Mutating a minibinder against a Paraburkholderia adhesin

The target is an adhesin from Paraburkholderia: MYLLATLGYVPDNATLANSGRDDRLPIPEQVTADNGLEVKSNSKHTPGMDGNRSNAGTEPRNSLDLFNSSVPGGEGVRYAIDSNGNINRFFSDGNGVYHWSGATGDSSAPLNVSKIPIDVKRALGFKGK

The starting minibinder: QSIYEGVDLEKLSDEEIEELIRRVWREEGETYGALSDFMEYVHDNVDRSTFKRYARLDERFIRRLREQQ

Predicted complex (target, then binder):
């Protein structure tokens, strides 16, 4: 752990060298994922960001890895399963860019398992009830 | 509070859904983010068949927007 004084210096060129310096976001800038799709974090899911909503669920730090392994669920929705066995949901916006939008294990806004397509649950090896 | 919170989403006709989508676009800043936030809200609050209705109509609305560019 660092004292704030040891972490507090941000030189002007740090913003250029750290264009993703807003690293509170798991995916701070839009990227092309390994699956060829575009993805970016929505700040409503990251505590401390402007626009964060406390009841919107918290995007995991490994959300890009999850997105890389995601499967389509139709209607602009994709799903991935994490190492805890929870299904994570991603939504496409009107420009074809996805963002994380919930997980079955989320403490504040858990996704309802019954609303996830059965073929998706089978494809992901979901073992929950 | 948005214009769709509290609406009984499962009782709207296709025409009423299309009008709601148009209102979300116009009244919440004419951004694709506003439409996406609405679709997440629908996904969380209706059954899957109803979500599919909204998703088709949302996709149709977005397609029309792009054709006007």
């Amino acid at each position: 752990m660092y004292l704030l004084a040891t972490l507090g210096y941000v030189p002007d060129n740090a913003t250029l060298a750290n264009s993703g310096r807003d690293d509170r976001l798991p995916i701070p800038e839009q990227v092309t994922a390994d699956n060829g799709l575009e993805v970016k974090s929505n700040s409503k899911h990251t505590p401390g960001m402007d626009g964060n909503r406390s009841n919107a669920g918290t995007e995991p730090r490994n959300s890009l890895d999850l997105f890389n392994s995601s499967v389509p669920g139709g209607e602009g929705v994709r799903y991935a399963i994490d190492s805890n066995g929870n299904i994570n949901r991603f939504f496409s916006d009107g420009n074809g860019v996805y963002h994380w939008s919930g997980a079955t294990g989320d403490s504040s806004a858990p996704l309802n398992v019954s609303k996830i397509p059965i073929d998706v649950k089978r494809a992901l090896g979901f073992k929950g009830k | 509070q948005s214009i769709y919170e509290g609406v009984d989403l499962e009782k709207l006709s296709d025409e009423e859904i299309e009008e709601l989508i148009r209102r979300v676009w116009r009244e919440e800043g004419e951004t694709y983010g506003a439409l996406s936030d609405f679709m997440e809200y629908v996904h969380d609050n209706v059954d899957r068949s109803t979500f599919k209705r909204y998703a088709r109509l949302d996709e149709r609305f977005i397609r029309r927007l792009r054709e006007q560019q």

Every structure and binding outcome below is a computational prediction, not a measured result.

1. Problem: The starting binder is our first template. What do H43R and N45D in its helix 2 do, together with R66Q in helix 3? Solution: The mutant ranks lower, so the template stays. Binder His43 normally hydrogen-bonds to target Tyr79 and Arg89, Asn45 grazes target Lys115, and Arg66 bonds to the target's Gly94 backbone. The mutant cannot be placed reliably. An arginine facing target Arg89 may be repelled, though the three effects are not separated.

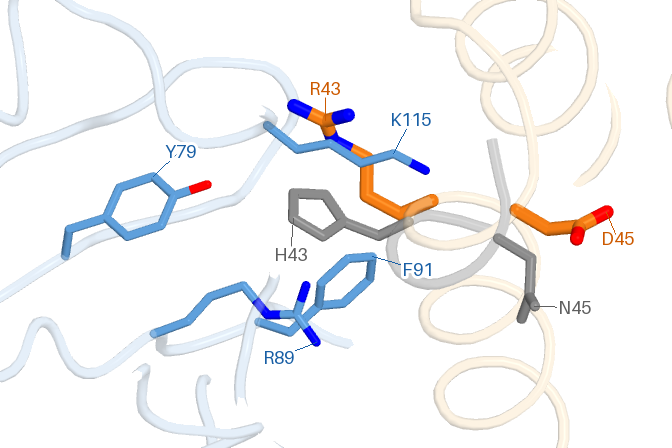
H43R and N45D, with old side chains in gray, new ones in orange, and target Tyr79, Arg89, Phe91 and Lys115 in blue. Dashes in these pictures mark polar contacts in a single prediction; the description keeps to bonds found in a majority of the models.

2. Problem: What happens with E40A and D44S, both in helix 2? Solution: Predicted binding is weaker. In the template, Glu40 forms a salt bridge with target Lys44 and a hydrogen bond with target His99, while Asp44 pairs with target Arg89. No dependable pose emerges, plausibly because small neutral side chains cannot replace those charge pairs.

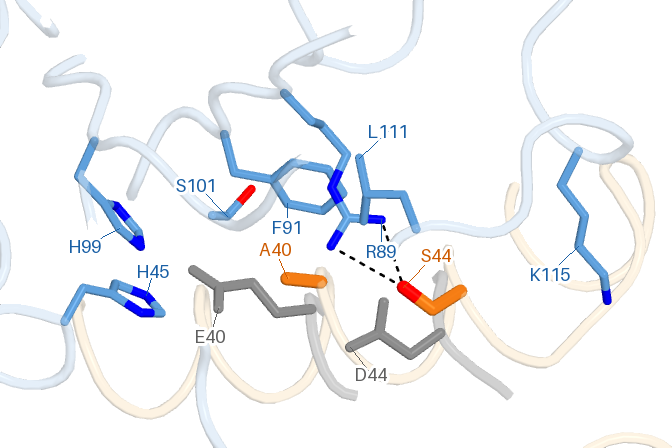
E40A and D44S beside target Arg89, Phe91, His99 and Lys115.

3. Problem: How does H43G in helix 2 fare with A55Q in helix 3? Solution: This mutant ranks far lower. Glycine removes the ring that lies against target Arg89 and Phe91, and glutamine replaces an alanine resting on target Glu75. The new arrangement is uncertain, and glycine may also loosen the helix.

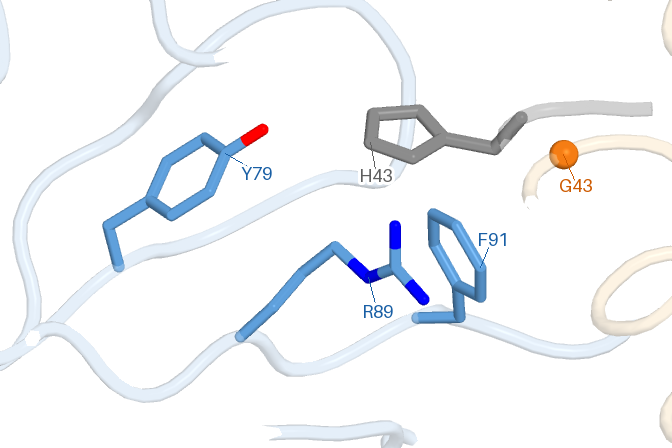
H43G beside target Tyr79, Arg89 and Phe91.

4. Problem: What should we expect from R48A and F51N in helix 3? Solution: The pair is predicted to be deleterious. Binder Arg48 leans on target Pro117, and Phe51 covers target Glu75, Val77 and Phe91. Shortening one and making the other polar probably sacrifices that packing, although the mutant's position is too uncertain to check.

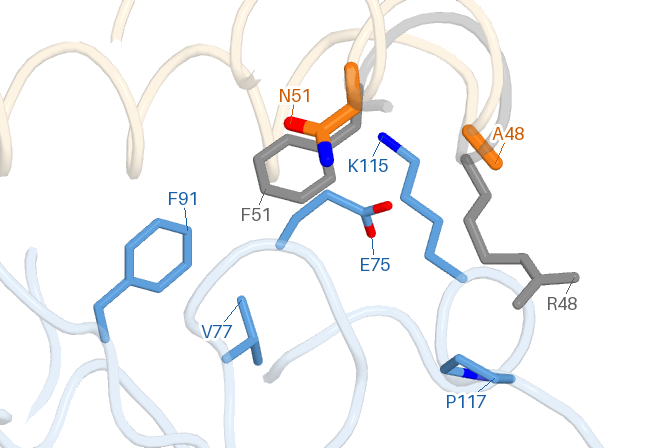
F51N and R48A near target Glu75, Val77, Phe91 and Pro117.

5. Problem: What follows from D44E in helix 2, with A55R and L57N in helix 3? Solution: The mutant ranks higher and becomes the template. Glu44 keeps the salt bridge to target Arg89, and trades a hydrogen bond with target Lys115 for one with the target's Asn112 backbone. Where alanine only touched target Glu75, Arg55 also lies against target Phe91 and hydrogen-bonds to the target backbone at Glu75, Gly76 and Ser92, plus the Ser92 side chain. Arginine's reach and multiple donors seem well suited here. Asn57, like the leucine before it, makes no lasting contact. Elsewhere, binder Arg48 leaves target Pro117 for the Gly73 backbone and, along with binder Lys52, gains a salt bridge to target Glu75. No single mutation can take the credit.

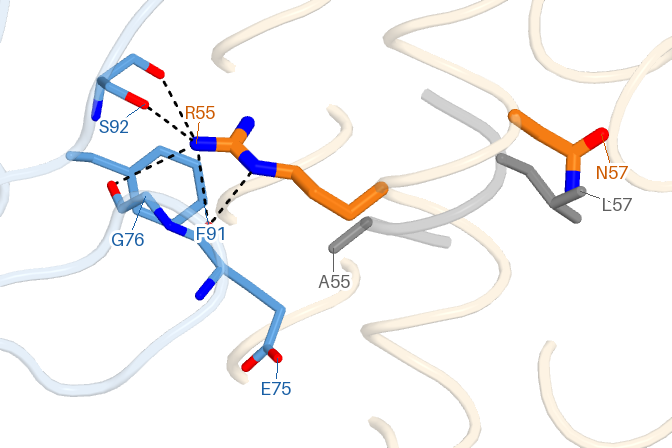
A55R and L57N, with target Glu75, Gly76, Phe91 and Ser92.

6. Problem: How do H43T, E44D and R48Y compare with this template? Solution: Predicted binding is much weaker. Thr43 touches target Arg89 and Phe91 but lacks histidine's hydrogen bonds. Asp44 still pairs with target Arg89 but loses the target's Asn112 backbone. Tyr48 keeps the bond to target Gly73, yet the salt bridges from binder positions 48 and 52 to target Glu75 disappear, and binder Glu59 now sits near that like charge. These costs probably add up.

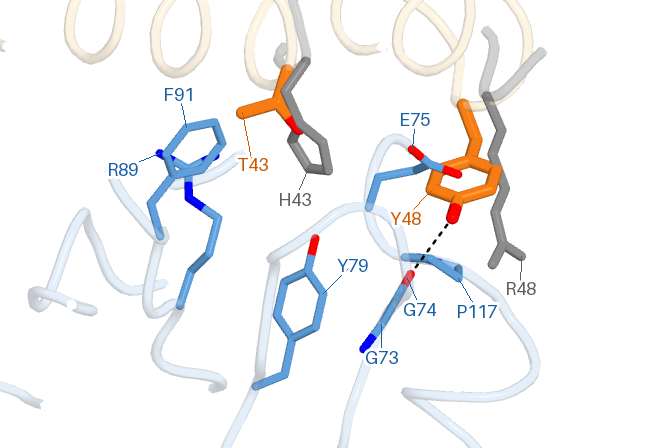
H43T and R48Y near target Gly73, Glu75, Tyr79, Arg89 and Phe91.

7. Problem: What is the effect of D37R and E44M in helix 2, plus R55L? Solution: They are expected to hurt greatly. Template Asp37 forms salt bridges with target Lys44 and Arg53, where an arginine would likely be repelled. Methionine cannot pair with target Arg89, and leucine cannot supply binder Arg55's hydrogen bonds. The mutant finds no convincing placement.

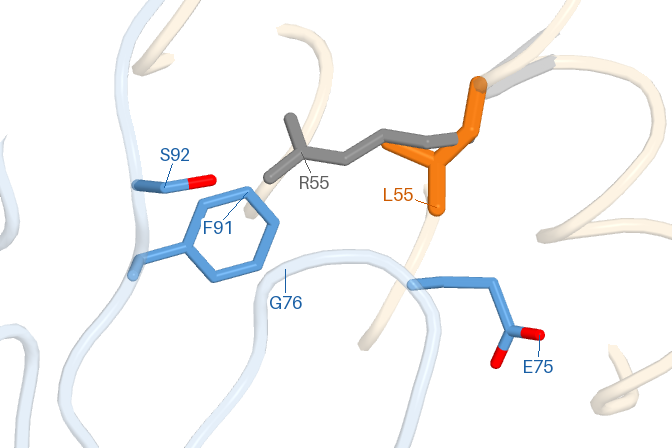
R55L laid onto the template's pose, with target Glu75, Gly76, Phe91 and Ser92.

8. Problem: Where does a mutant with E40K and R55Q rank? Solution: It ranks far lower, and its pose is unresolved. Lys40 would bring a positive charge to target Lys44, the old glutamate's partner. Gln55 can donate hydrogen bonds but may be too short to span target Glu75, Gly76 and Ser92 as arginine does.

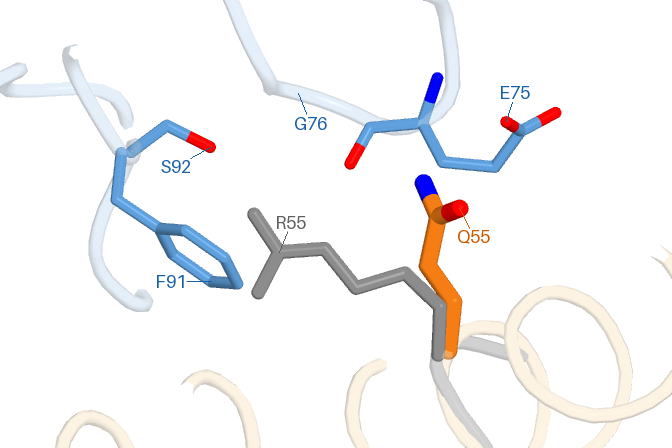
R55Q laid onto the template's pose, near target Glu75, Gly76 and Ser92.

9. Problem: What do S36A and E44Q do in helix 2? Solution: The mutant is expected to be a weaker binder. Ser36 only brushes the target, while Ala36 rests on target Asp93. Gln44 touches target Leu111 but loses both the Arg89 salt bridge and the Asn112 backbone bond. Since glutamine is about glutamate's size, the missing charge is the likely cause.

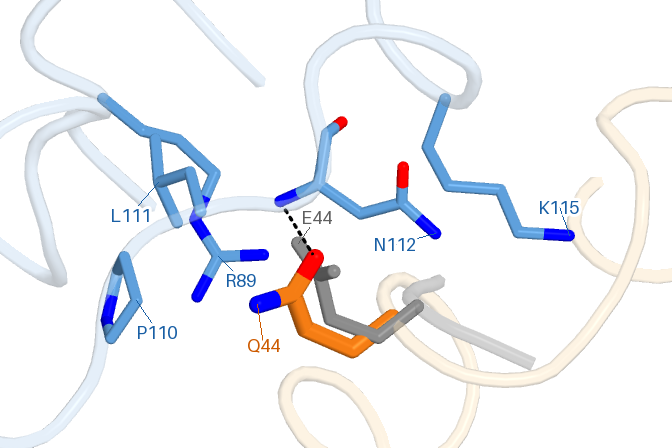
E44Q beside target Arg89, Leu111 and Asn112.

10. Problem: What about Y32N and N45R, at opposite ends of helix 2? Solution: Predicted binding is stronger, and both mutations enter the template. Tyr32 has no lasting contact by this stage, and Asn32 merely skims target Asn95. Binder position 45 grazes target Lys115 before and after, while binder Phe51 loses its contact with target Val77. These contacts do not explain the gain.

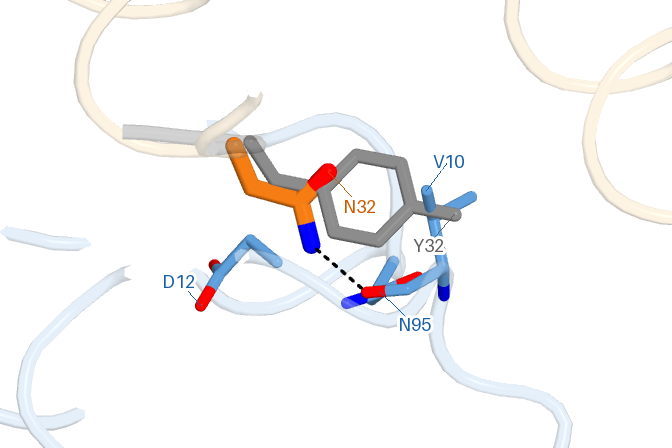
Y32N, with the old binder laid onto the new pose, near target Val10, Asp12 and Asn95.

11. Problem: How does the template respond to H43Y, E44L and R55M? Solution: The set is predicted to be strongly deleterious, with no trustworthy pose. Leucine and methionine cannot make the side-chain bonds that tie binder Glu44 to target Arg89 and binder Arg55 to target Ser92. Tyrosine may also be too bulky for histidine's place beside target Tyr79.

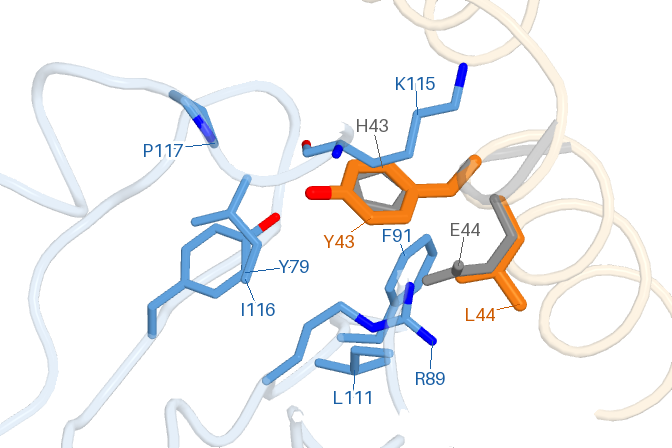
H43Y and E44L laid onto the template's pose, with target Tyr79, Arg89, Phe91 and Leu111.

12. Problem: What results from S36A, D37V and E40D along helix 2? Solution: This mutant ranks much lower and cannot be positioned with confidence. Ser36 has little contact to lose, but valine removes the acid facing target Lys44 and Arg53. Asp40 keeps its charge, yet may fall short of target Lys44 and His99, which glutamate reaches.

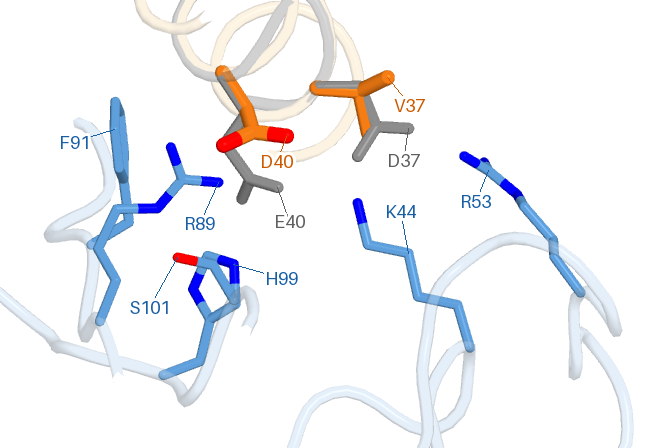
E40D and D37V laid onto the template's pose, with target Lys44, Arg53 and His99.

13. Problem: What comes of T31G, in the loop before helix 2, with R48N? Solution: Predicted binding is far weaker. Arg48 bonds to the target's Gly73 backbone and pairs with target Glu75, whereas Asn48 holds no lasting contact, and the binder shifts. Neither residue at position 31 steadily touches the target, so losing arginine is the likelier cause, though glycine's flexibility could contribute.

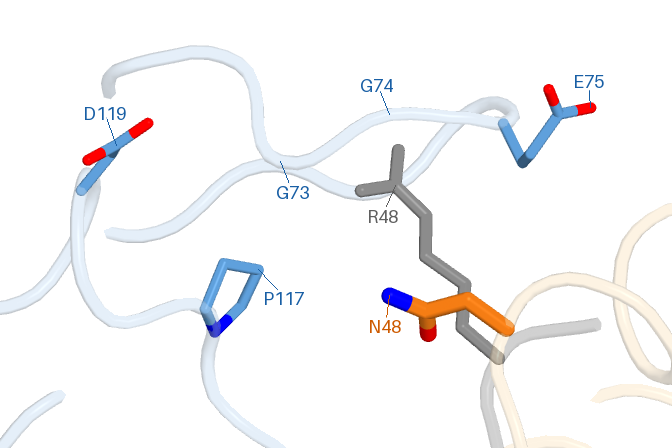
R48N near target Gly73, Glu75, Pro117 and Asp119.

14. Problem: How does the loop mutation E30M fare alongside E44K? Solution: The mutant is expected to be a much weaker binder, and its placement is doubtful. Glu30 has no regular partner on the target. The more probable culprit is Lys44 of the binder, which would turn attraction to target Arg89 into repulsion.

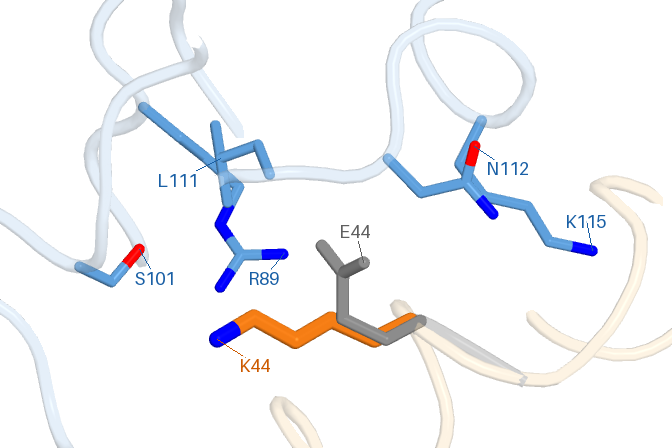
E44K laid onto the template's pose, with target Arg89, Leu111 and Asn112.

15. Problem: What do R48Q and R55F do in helix 3? Solution: They are expected to hurt severely. Both template arginines sit by target Glu75 and donate hydrogen bonds to the nearby backbone. Glutamine is shorter and uncharged, and a phenyl ring offers no such donors, which may explain why no clear pose forms.

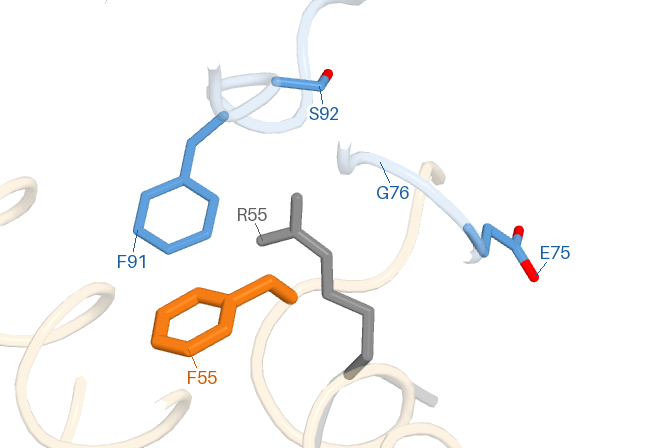
R55F beside target Glu75, Gly76, Phe91 and Ser92.

16. Problem: What is the outcome of D37Y in helix 2, D47E in the following loop and K52A in helix 3? Solution: The mutant ranks far lower, without a reliable pose. Template Asp47 only grazes target Lys115, and Lys52 rests on target Glu75. Losing binder Asp37's salt bridges to target Lys44 and Arg53 is plausibly the largest cost.

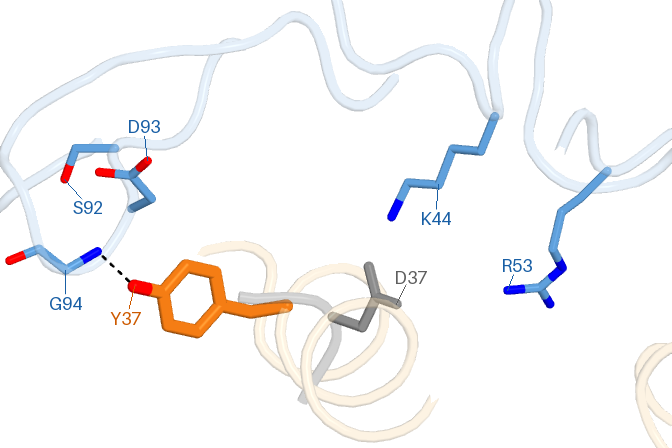
D37Y near target Lys44, Arg53 and Asp93.

17. Problem: What happens with G33E and H43I in helix 2? Solution: The pair is predicted to be beneficial and joins the template. Glu33 adds a salt bridge to target Arg53 where glycine had no lasting contact. Ile43 gives up histidine's hydrogen bonds and nestles against target Val77, Arg89 and Phe91. Binder Phe51 regains target Val77, and binder Arg48 swaps target Glu75 for Asp119 while touching Pro117. Isoleucine may fill this partly nonpolar patch better than glycine or threonine, without the bulk of tyrosine or the charge of arginine, but its share of the gain is unknown.

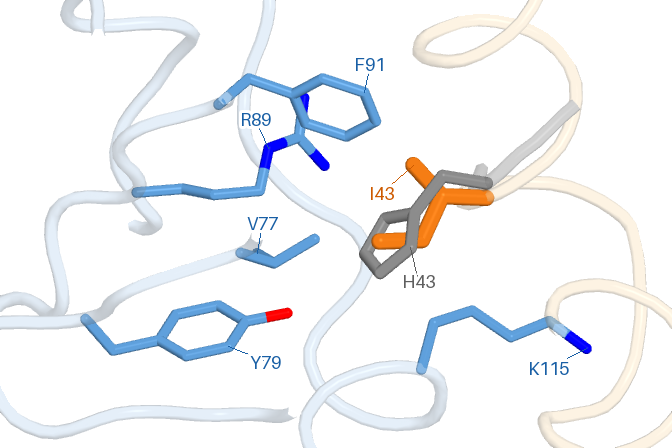
H43I beside target Val77, Tyr79, Arg89 and Phe91.

18. Problem: How do T31S and E44D change the picture? Solution: Predicted binding is weaker. In this template Thr31 lies against target Asp12, a contact serine loses. Asp44 keeps the salt bridge with target Arg89 but no longer reaches target Leu111 or Asn112, suggesting that length matters as well as charge. Binder Glu33 also parts from target Arg53.

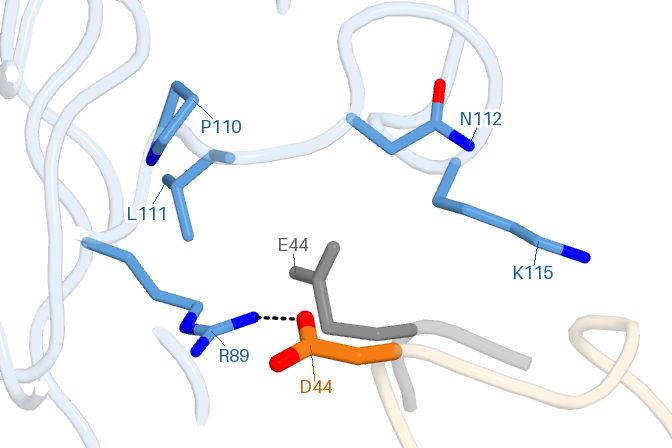
E44D beside target Arg89, Leu111 and Asn112.

19. Problem: Where do S36Q and E44L leave the binder? Solution: It ranks far lower, and its pose is uncertain. Leucine cannot reproduce glutamate's bonds to target Arg89 and Asn112. Glutamine might also crowd target Phe91 and His99, which the smaller Ser36 just brushes.

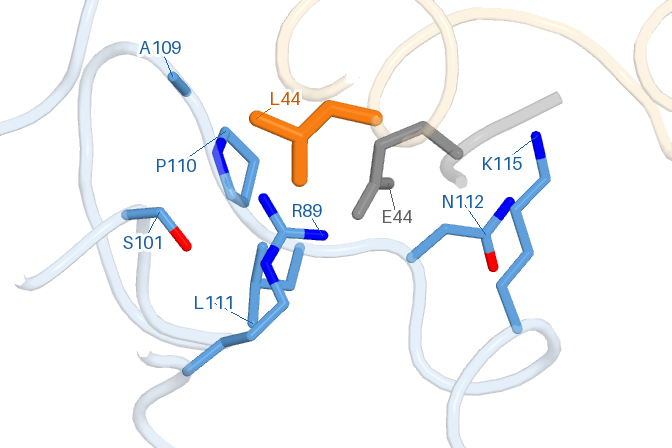
E44L near target Arg89, Leu111, Asn112 and Lys115.

The best design is mutant 17, which ranks far higher than the start and has a confidently predicted interface. It carries Y32N, G33E, H43I, D44E, N45R, A55R and L57N: QSIYEGVDLEKLSDEEIEELIRRVWREEGETNEALSDFMEYVIERVDRSTFKRYRRNDERFIRRLREQQ

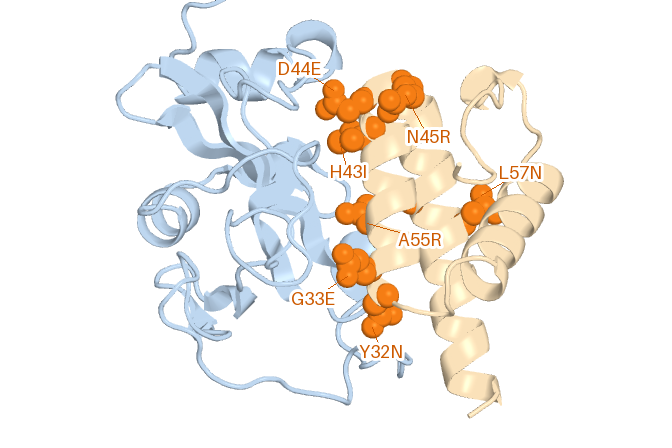
The final complex, with the target in pale blue, the binder in pale orange and the side chains that differ from the start as orange spheres.

The predictions favor an acidic face on binder helix 2: Glu33 for target Arg53, Asp37 for target Lys44 and Arg53, and Glu40 for target Lys44 and His99. At binder position 44 they favor glutamate, which pairs with target Arg89 while reaching the Asn112 backbone. In the middle, nonpolar binder Met39, Ile43 and Phe51 gather on target Phe91, the latter two also covering Val77.

On helix 3, they favor arginines at positions 48 and 55, which bond to the target backbone around Gly73, Glu75, Gly76 and Ser92. At the edge of the final interface, binder Asn32 hydrogen-bonds to target Val10 and Asp12, suggesting a place for a small polar residue.

The predictions argue against neutralizing, reversing or shortening the acids at binder positions 37, 40 and 44, replacing Arg48 or Arg55, making position 51 polar, or putting glycine, threonine, tyrosine or arginine at position 43. Because every mutant combines mutations, each of these preferences remains an inference.